# Shaping an antibody Fv against RsfS

The target is the bacterial ribosomal silencing factor RsfS: MTKEQVETETAQSNSTDPSREKALGCSRAAIEKKAENIKILNLTELSSFTDYFVICSGTSDRQVQAIADSIEYTMSTLGIEVISAEGYSEGRWILMDFGDVVIHIFQEALREYYDLESLWADAPRVKIPAEYYGPAASRLN

The starting Fv, numbered sequentially along each chain, is: VH: QVQLVQSGAEVKKPGASVKVSCKASGYSSIVNIVHWVRQAPGQGLEWMGYIHVNTGRTKYNEKFRGKATMTSDTSASTAYMELSSLRSDDTAVYYCAREQDTKPAMDYWGQGTTVTVSS VL: DIVMTQSPSTLSASVGDRVTITCKASQDISIGLAWYQQKPGKAPKLLISDTKTLQSGVPSRFSGSGSGTEFTLTISSLQPDDFATYFCQQLSPDSATFGQGTKLEIK

The predicted pose of the binder on its target:
Amino acid sequence: MTKEQVETETAQSNSTDPSREKALGCSRAAIEKKAENIKILNLTELSSFTDYFVICSGTSDRQVQAIADSIEYTMSTLGIEVISAEGYSEGRWILMDFGDVVIHIFQEALREYYDLESLWADAPRVKIPAEYYGPAASRLN
Amino acid sequence: QVQLVQSGAEVKKPGASVKVSCKASGYSSIVNIVHWVRQAPGQGLEWMGYIHVNTGRTKYNEKFRGKATMTSDTSASTAYMELSSLRSDDTAVYYCAREQDTKPAMDYWGQGTTVTVSS
Amino acid sequence: DIVMTQSPSTLSASVGDRVTITCKASQDISIGLAWYQQKPGKAPKLLISDTKTLQSGVPSRFSGSGSGTEFTLTISSLQPDDFATYFCQQLSPDSATFGQGTKLEIK
């Protein structure tokens, strides 16, 4: 089994980036609904479309929708409204556009098929703090 | 707006090869997957494989593994499909097709490239 | 390998008829089921994605349904423009298999 190599941003370059903190908040909201394999891609030097992708997986249409609901609620409590969303009713690939952060919530078959991570293989990854997972879960992702 | 333009018709002899191109224009998408589909005269649609244009990752229908080779040129927004060791039963129309975001289906099709293999 | 089997292979009908085309998968499909219309000499045209989602510009007389391994395309009131060949198609990470087609002919 080959481990995927993860490129991590330096802490200094990201300490004052509110978009990065927004992406991290989205990842925490996703963890609360047991999203799997969460990745945050830093696109700030690679794309003019957005600054960050948050990519994660759910095991069912209901869980994918619940993850989206958790993220939307969390962002709303911070005064951040979703600009647009696609794919919610099907719960297979939900895309949530917050402008500087774009959220992708997949069922695993579609994640494998579209393979966005390979498309942006050169994007630095943002480290997700282990404490977001709690004591037992943090050992897995 | 979105157009997939394929290379022109080809007439080939058995044993030759042919390379069909599929160029996208007016296209803006998070993903760039191109499918190749063939249709022999009077027959149905037959999926040959797909390619991720930007990465070169491919999946083939096993029937066409070794017969078809799919490649891409990201800078030209172009996908290619080469058929080798042509036989008369390779005579068909060859289509490229692409998907739009979040809805996994082939909603854009090229005009088709007719390949005729005759002795 | 996922095999998609359509029935019937040929269907004769009159303008105004309600027609149903069935597509069976050999196993559960993992990404989606689509329906295409093809007229002679033309590329296929997407009608329905994700089992039941009607594409923009497709008349509301077309509808799709199904789950598991069994799927249907229904035309509620057949129009002259609807005489064509129809294909179902499954998508999975490893393949995108078409049914063999149903030719819808004027009676």

Every structure and outcome here reflects a computed view of the interface, not a laboratory measurement.

## CDR-L1 and the first two heavy loops

With light I31Y, the predicted affinity for the target stays about where it was. Isoleucine packs against target A109, L110 and Y113, and its backbone hydrogen-bonds to target R92. Tyrosine rests only on target R92 and L110, apparently an even trade, and the swap is dropped.

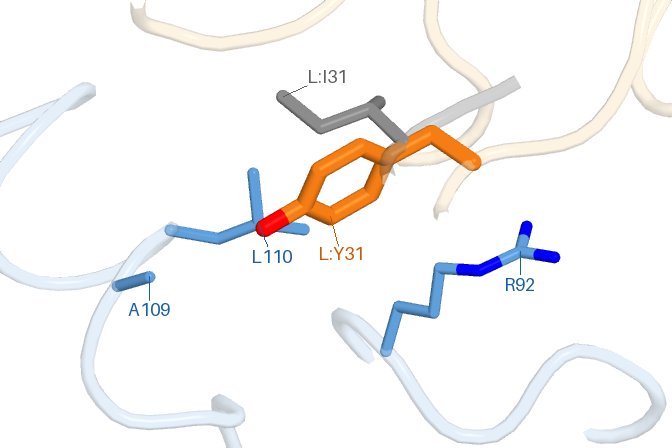
Light I31Y is shown with the old side chain in gray, the new one in orange, and target R92, A109 and L110 in blue. Each close-up shows one of several predicted models, with close polar atoms joined by dashes; the text counts only contacts that most of the models share.

It seems that heavy S28R/H52F with light I31Y, placed in the starting design, is favorable to predicted binding. Heavy R28 reaches target F49, where serine had no steady partner. Heavy F52 packs against target Y113, giving up histidine's hydrogen bond to that residue's backbone, and heavy I30 gains target F49, W93 and H104. Broader packing may outweigh the lost polar contact, though no single swap can take the credit. This design becomes the running best.

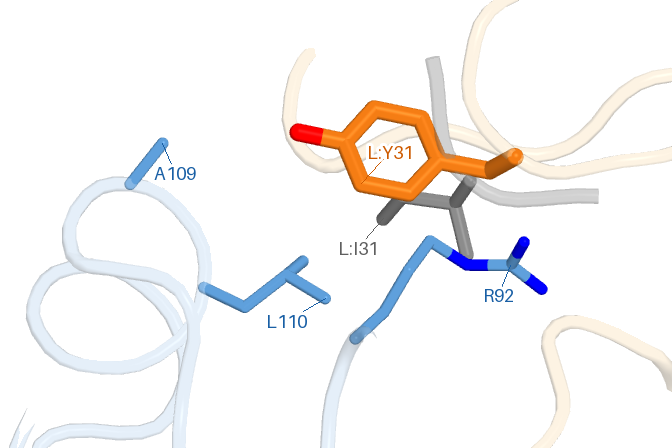
Light I31Y appears beside target R92, A109 and L110.

Should the binder carry heavy S29G/N32L/V34I, its predicted affinity will hold steady. These CDR-H1 positions make no lasting target contact before or after, which probably explains their tolerance. The swaps are not kept.

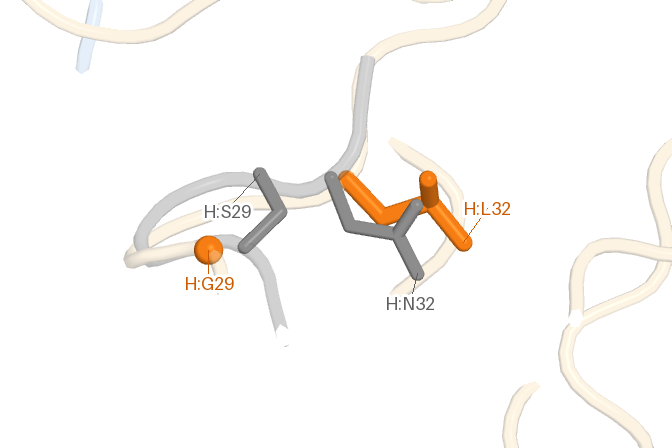
Heavy S29G/N32L is shown with no target residue near enough to draw.

## CDR-H3 and its neighboring loops

The change to heavy D101L/K103S with light S30E greatly hurts modelled binding. Leucine lies against target W93 as aspartate did, but the other swaps remove glancing contacts with target G87, E90 and R92. Heavy I30 also leaves target W93, L95 and H104 for F53, so the disturbance seems to spread between loops.

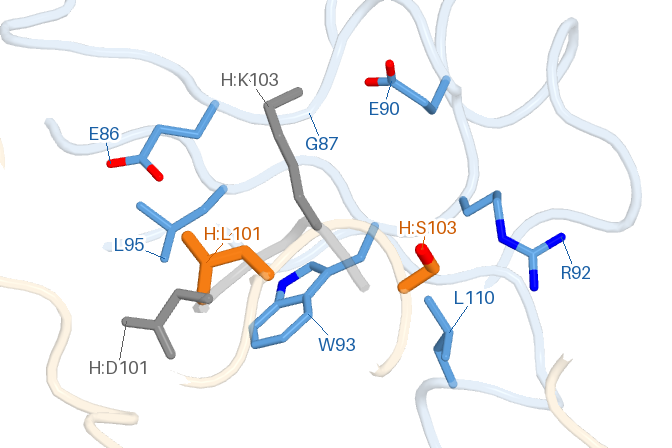
Heavy D101L/K103S is drawn with target E86, G87, E90, R92, W93, L95 and L110.

Heavy D101N is worth a look, because it sharply impairs predicted binding. Asparagine is close to aspartate in size and still meets target W93, yet heavy I30 loses its own contact with that tryptophan. The charged carboxylate may help organize the loops in a way that a neutral amide cannot.

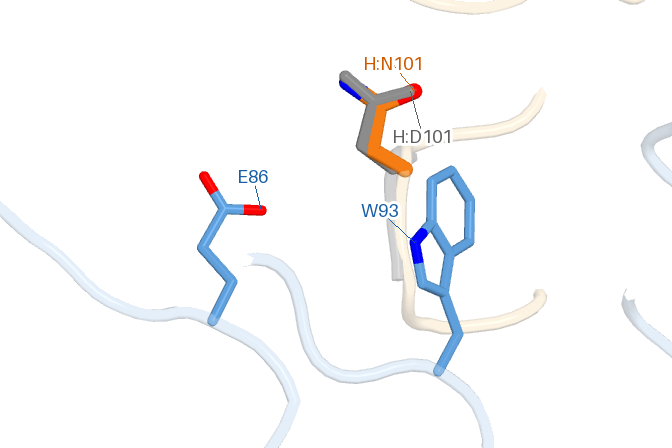
Heavy D101N sits beside target E86 and W93.

Against the target, the heavy F52W/T55L/D101N form is predicted to perform worse than the running best. The pose shifts: heavy W52 leaves target Y113 for L116 and L119, heavy L55 adds target W120, and heavy N101 hydrogen-bonds to target E86. Heavy R28 gains a salt bridge to target D97, but heavy I30 loses target W93, H104 and L116. The new contacts apparently fail to repay the losses.

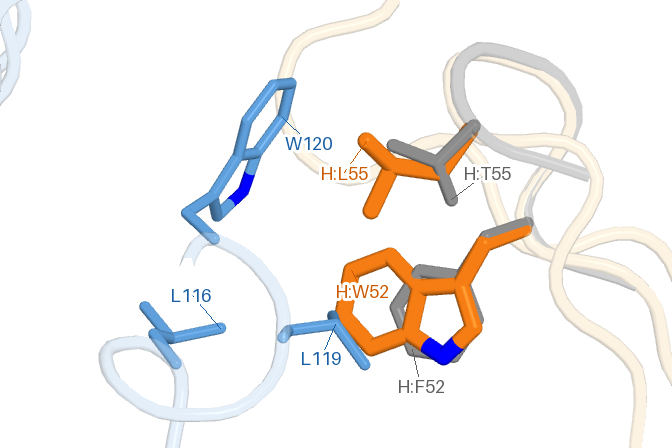
Heavy F52W/T55L is shown with target L116, L119 and W120.

With heavy E99W/K103H and light Y31R, computed affinity falls steeply. In the running best, heavy E99 hydrogen-bonds to target Y113 and Y114, heavy K103 grazes target G87 and E90, and light Y31 covers target R92 and L110. The new design cannot be placed reliably, so its contacts are unknown. Replacing a hydrogen-bond acceptor with bulky tryptophan is one plausible cause.

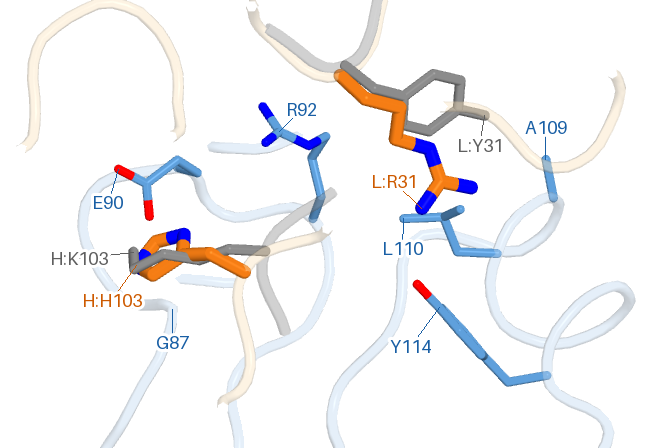
Light Y31R and heavy K103H are overlaid on the earlier pose, with target G87, E90, R92, A109, L110 and Y114.

## Around target Y113 and R92

Placed in the running best, heavy Y50D seems unfavorable to predicted binding. This CDR-H2 tyrosine packs against target Y113, whereas the short, charged aspartate finds no stable partner. Heavy I33 also loses target Y113, and heavy I30 loses target W93, suggesting that the ring supports packing beyond its own.

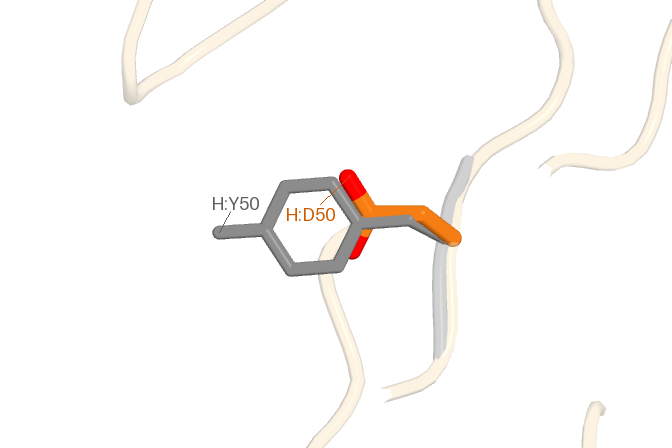
Heavy Y50D is shown without target residues, as none is close enough.

Should the binder carry light Y31A, its affinity is expected to hold steady. Alanine gives up the packing on target L110 and only brushes R92, while heavy E99 loses its hydrogen bond to target Y113. The ring therefore appears dispensable, although the running best retains it.

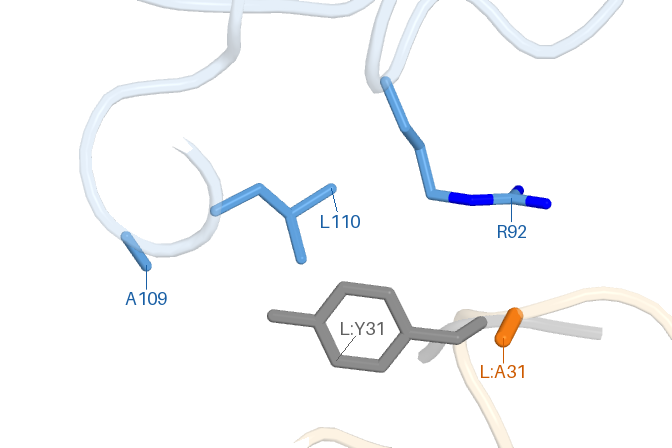
Light Y31A appears with target R92, A109 and L110.

## The target strands at E86, W93 and L95

The change to heavy Y50F/T102N with light P93M badly hurts predicted binding. Beforehand, heavy Y50 and light P93 both touch target Y113, and heavy T102 sits on target E86, W93 and L95. No trustworthy pose emerges afterward, so contacts cannot tell us which swap is responsible.

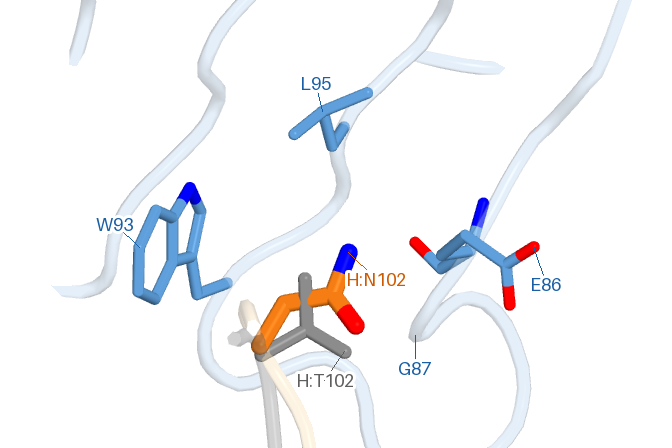
Heavy T102N is drawn with target E86, G87, W93 and L95.

Heavy T102S with light S30Q/G32D strongly impairs modelled binding. Serine, lacking threonine's methyl group, keeps target W93 but loses E86 and L95. Light Q30 has no steady contact, while light D32 forms a salt bridge with target R92. Heavy I30 loses target W93, and heavy I33 and E99 lose target Y113, although heavy Y50 gains a hydrogen bond there. The added polar contacts seem a poor substitute for packing.

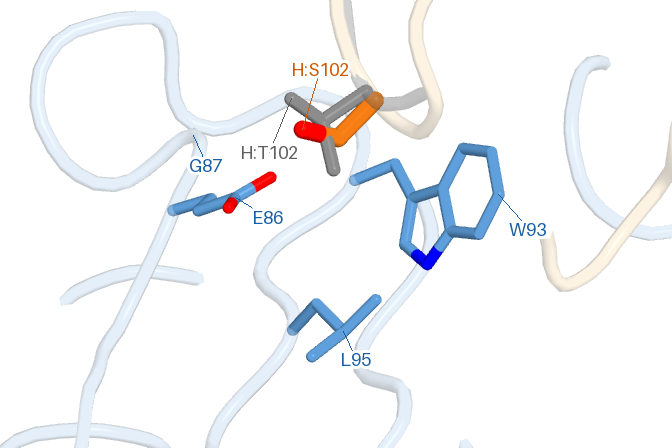
Heavy T102S is shown beside target E86, G87, W93 and L95.

Against the target, the heavy T102L form is predicted to perform on a par with the running best. Leucine preserves the packing on target E86, W93 and L95, though heavy D101 loses target W93 and heavy I30 loses target F49. Covering this strand surface may matter more than having a hydroxyl. Threonine stays.

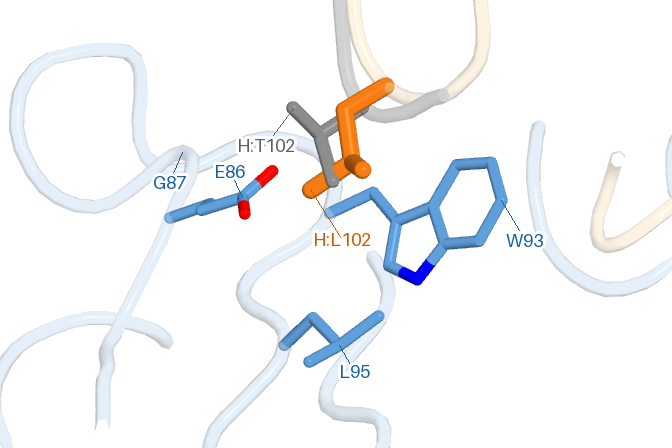
Heavy T102L appears with target E86, G87, W93 and L95.

## Heavy loops along the target's helices and strands

With heavy P104L, predicted affinity rises. Proline at this CDR-H3 position only skims target R92, whereas leucine lightly touches target L110, Y113 and Y114. A nonpolar side chain may suit that patch, or removing proline may relax the loop, but such faint contacts do not settle the cause. The swap joins the running best.

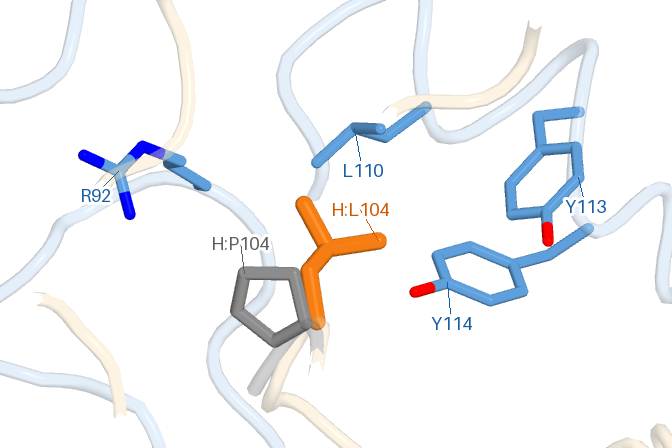
Heavy P104L is drawn with target R92, L110, Y113 and Y114.

It seems that heavy N32L/T55N with light S30E is inconsequential for predicted binding. Heavy position 32 still lacks a steady partner, heavy 55 still meets target L119, and light 30 still grazes target R92. Heavy V31 trades target Y114 for L119. These swaps are not carried forward.

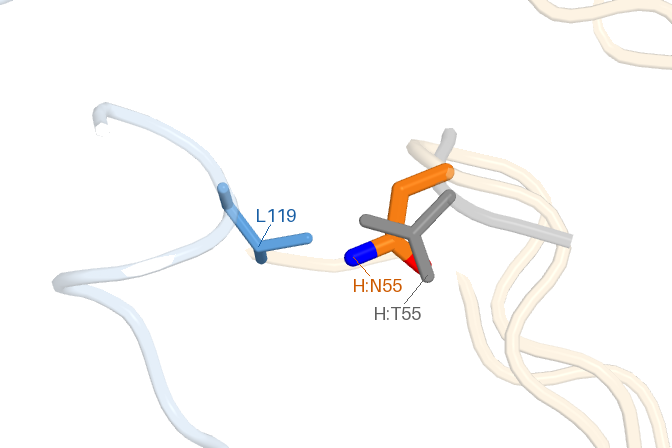
Heavy T55N sits beside target L119.

Should the binder carry heavy S29G/N54K/D101L, its computed affinity will fall sharply. Heavy position 29 remains unengaged, heavy K54 keeps asparagine's contact with target L119, and heavy L101 touches target L95 as well as W93. However, heavy I30 loses target W93 and heavy V31 loses target Y114, which again suggests disturbed CDR-H1 packing.

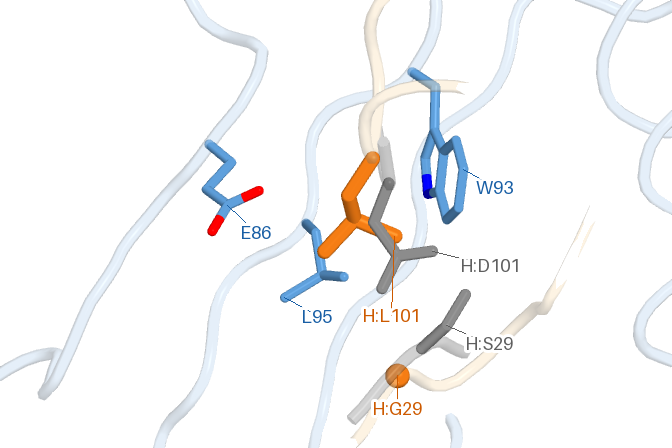
Heavy S29G/D101L is shown with target E86, W93 and L95.

The heavy I33V change is neutral for modelled binding. Isoleucine packs against target Y113 and Y114, while the shorter valine only just reaches Y113. This CDR-H1 position seems to tolerate a little trimming, and the running best is unchanged.

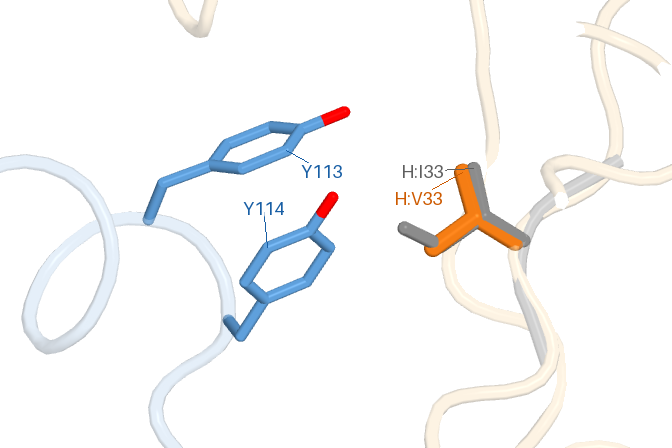
Heavy I33V appears beside target Y113 and Y114.

Heavy D101L alone deserves a look, because it greatly impairs predicted binding. Leucine retains the contact with target W93, but heavy I30 loses target W93, L95 and H104 while gaining W120. This swap could by itself account for the declines in the earlier designs containing it. Since asparagine also fares badly, aspartate's charge may be what matters, although no salt bridge to the target is seen.

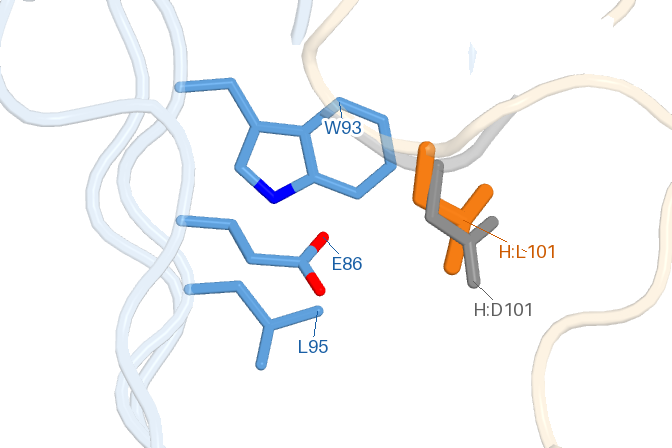
Heavy D101L is drawn with target E86, W93 and L95.

## The interface as a whole

The best design carries heavy S28R/H52F/P104L and light I31Y. Its interface is modelled with confidence, and it is predicted to bind far better than the starting Fv.

Its sequence is: VH: QVQLVQSGAEVKKPGASVKVSCKASGYRSIVNIVHWVRQAPGQGLEWMGYIFVNTGRTKYNEKFRGKATMTSDTSASTAYMELSSLRSDDTAVYYCAREQDTKLAMDYWGQGTTVTVSS VL: DIVMTQSPSTLSASVGDRVTITCKASQDISYGLAWYQQKPGKAPKLLISDTKTLQSGVPSRFSGSGSGTEFTLTISSLQPDDFATYFCQQLSPDSATFGQGTKLEIK

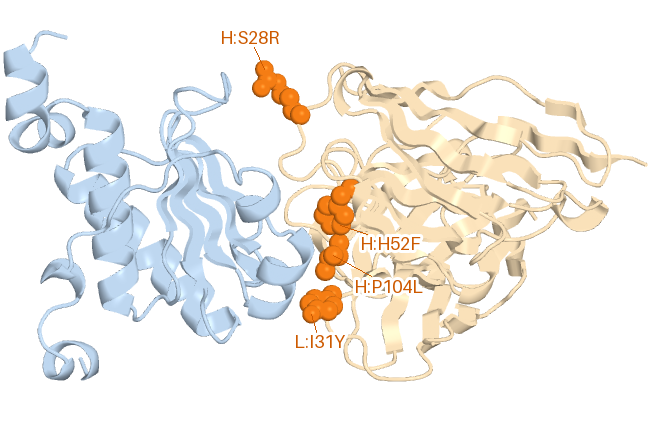
The final complex shows the target in pale blue and the binder in pale orange, with side chains that differ from the start as orange spheres.

The predictions favor a binder that covers two neighboring target patches. On the strands around target W93 and L95, they favor nonpolar heavy I30 and V31, aspartate at heavy 101, and threonine or leucine at heavy 102. Contact between heavy I30 and target W93 is a useful sign, since every design that falls behind the running best and still has a reliable pose loses it.

Around the helical target residues Y113 and Y114, the favored design has aromatic rings at heavy 50 and 52, a hydrogen-bonding glutamate at heavy 99, a branched nonpolar residue at heavy 33, and leucine at heavy 104. Heavy 29, 32 and 34 and light 30 and 31 appear more forgiving.

The predictions argue most clearly against replacing heavy D101 with asparagine or leucine, or heavy Y50 with aspartate. Tryptophan at heavy 99 and serine or asparagine at heavy 102 are also suspect, though they appear only alongside other swaps. Overall, the predictions favor preserving the packing around target W93 and Y113 over gaining salt bridges elsewhere.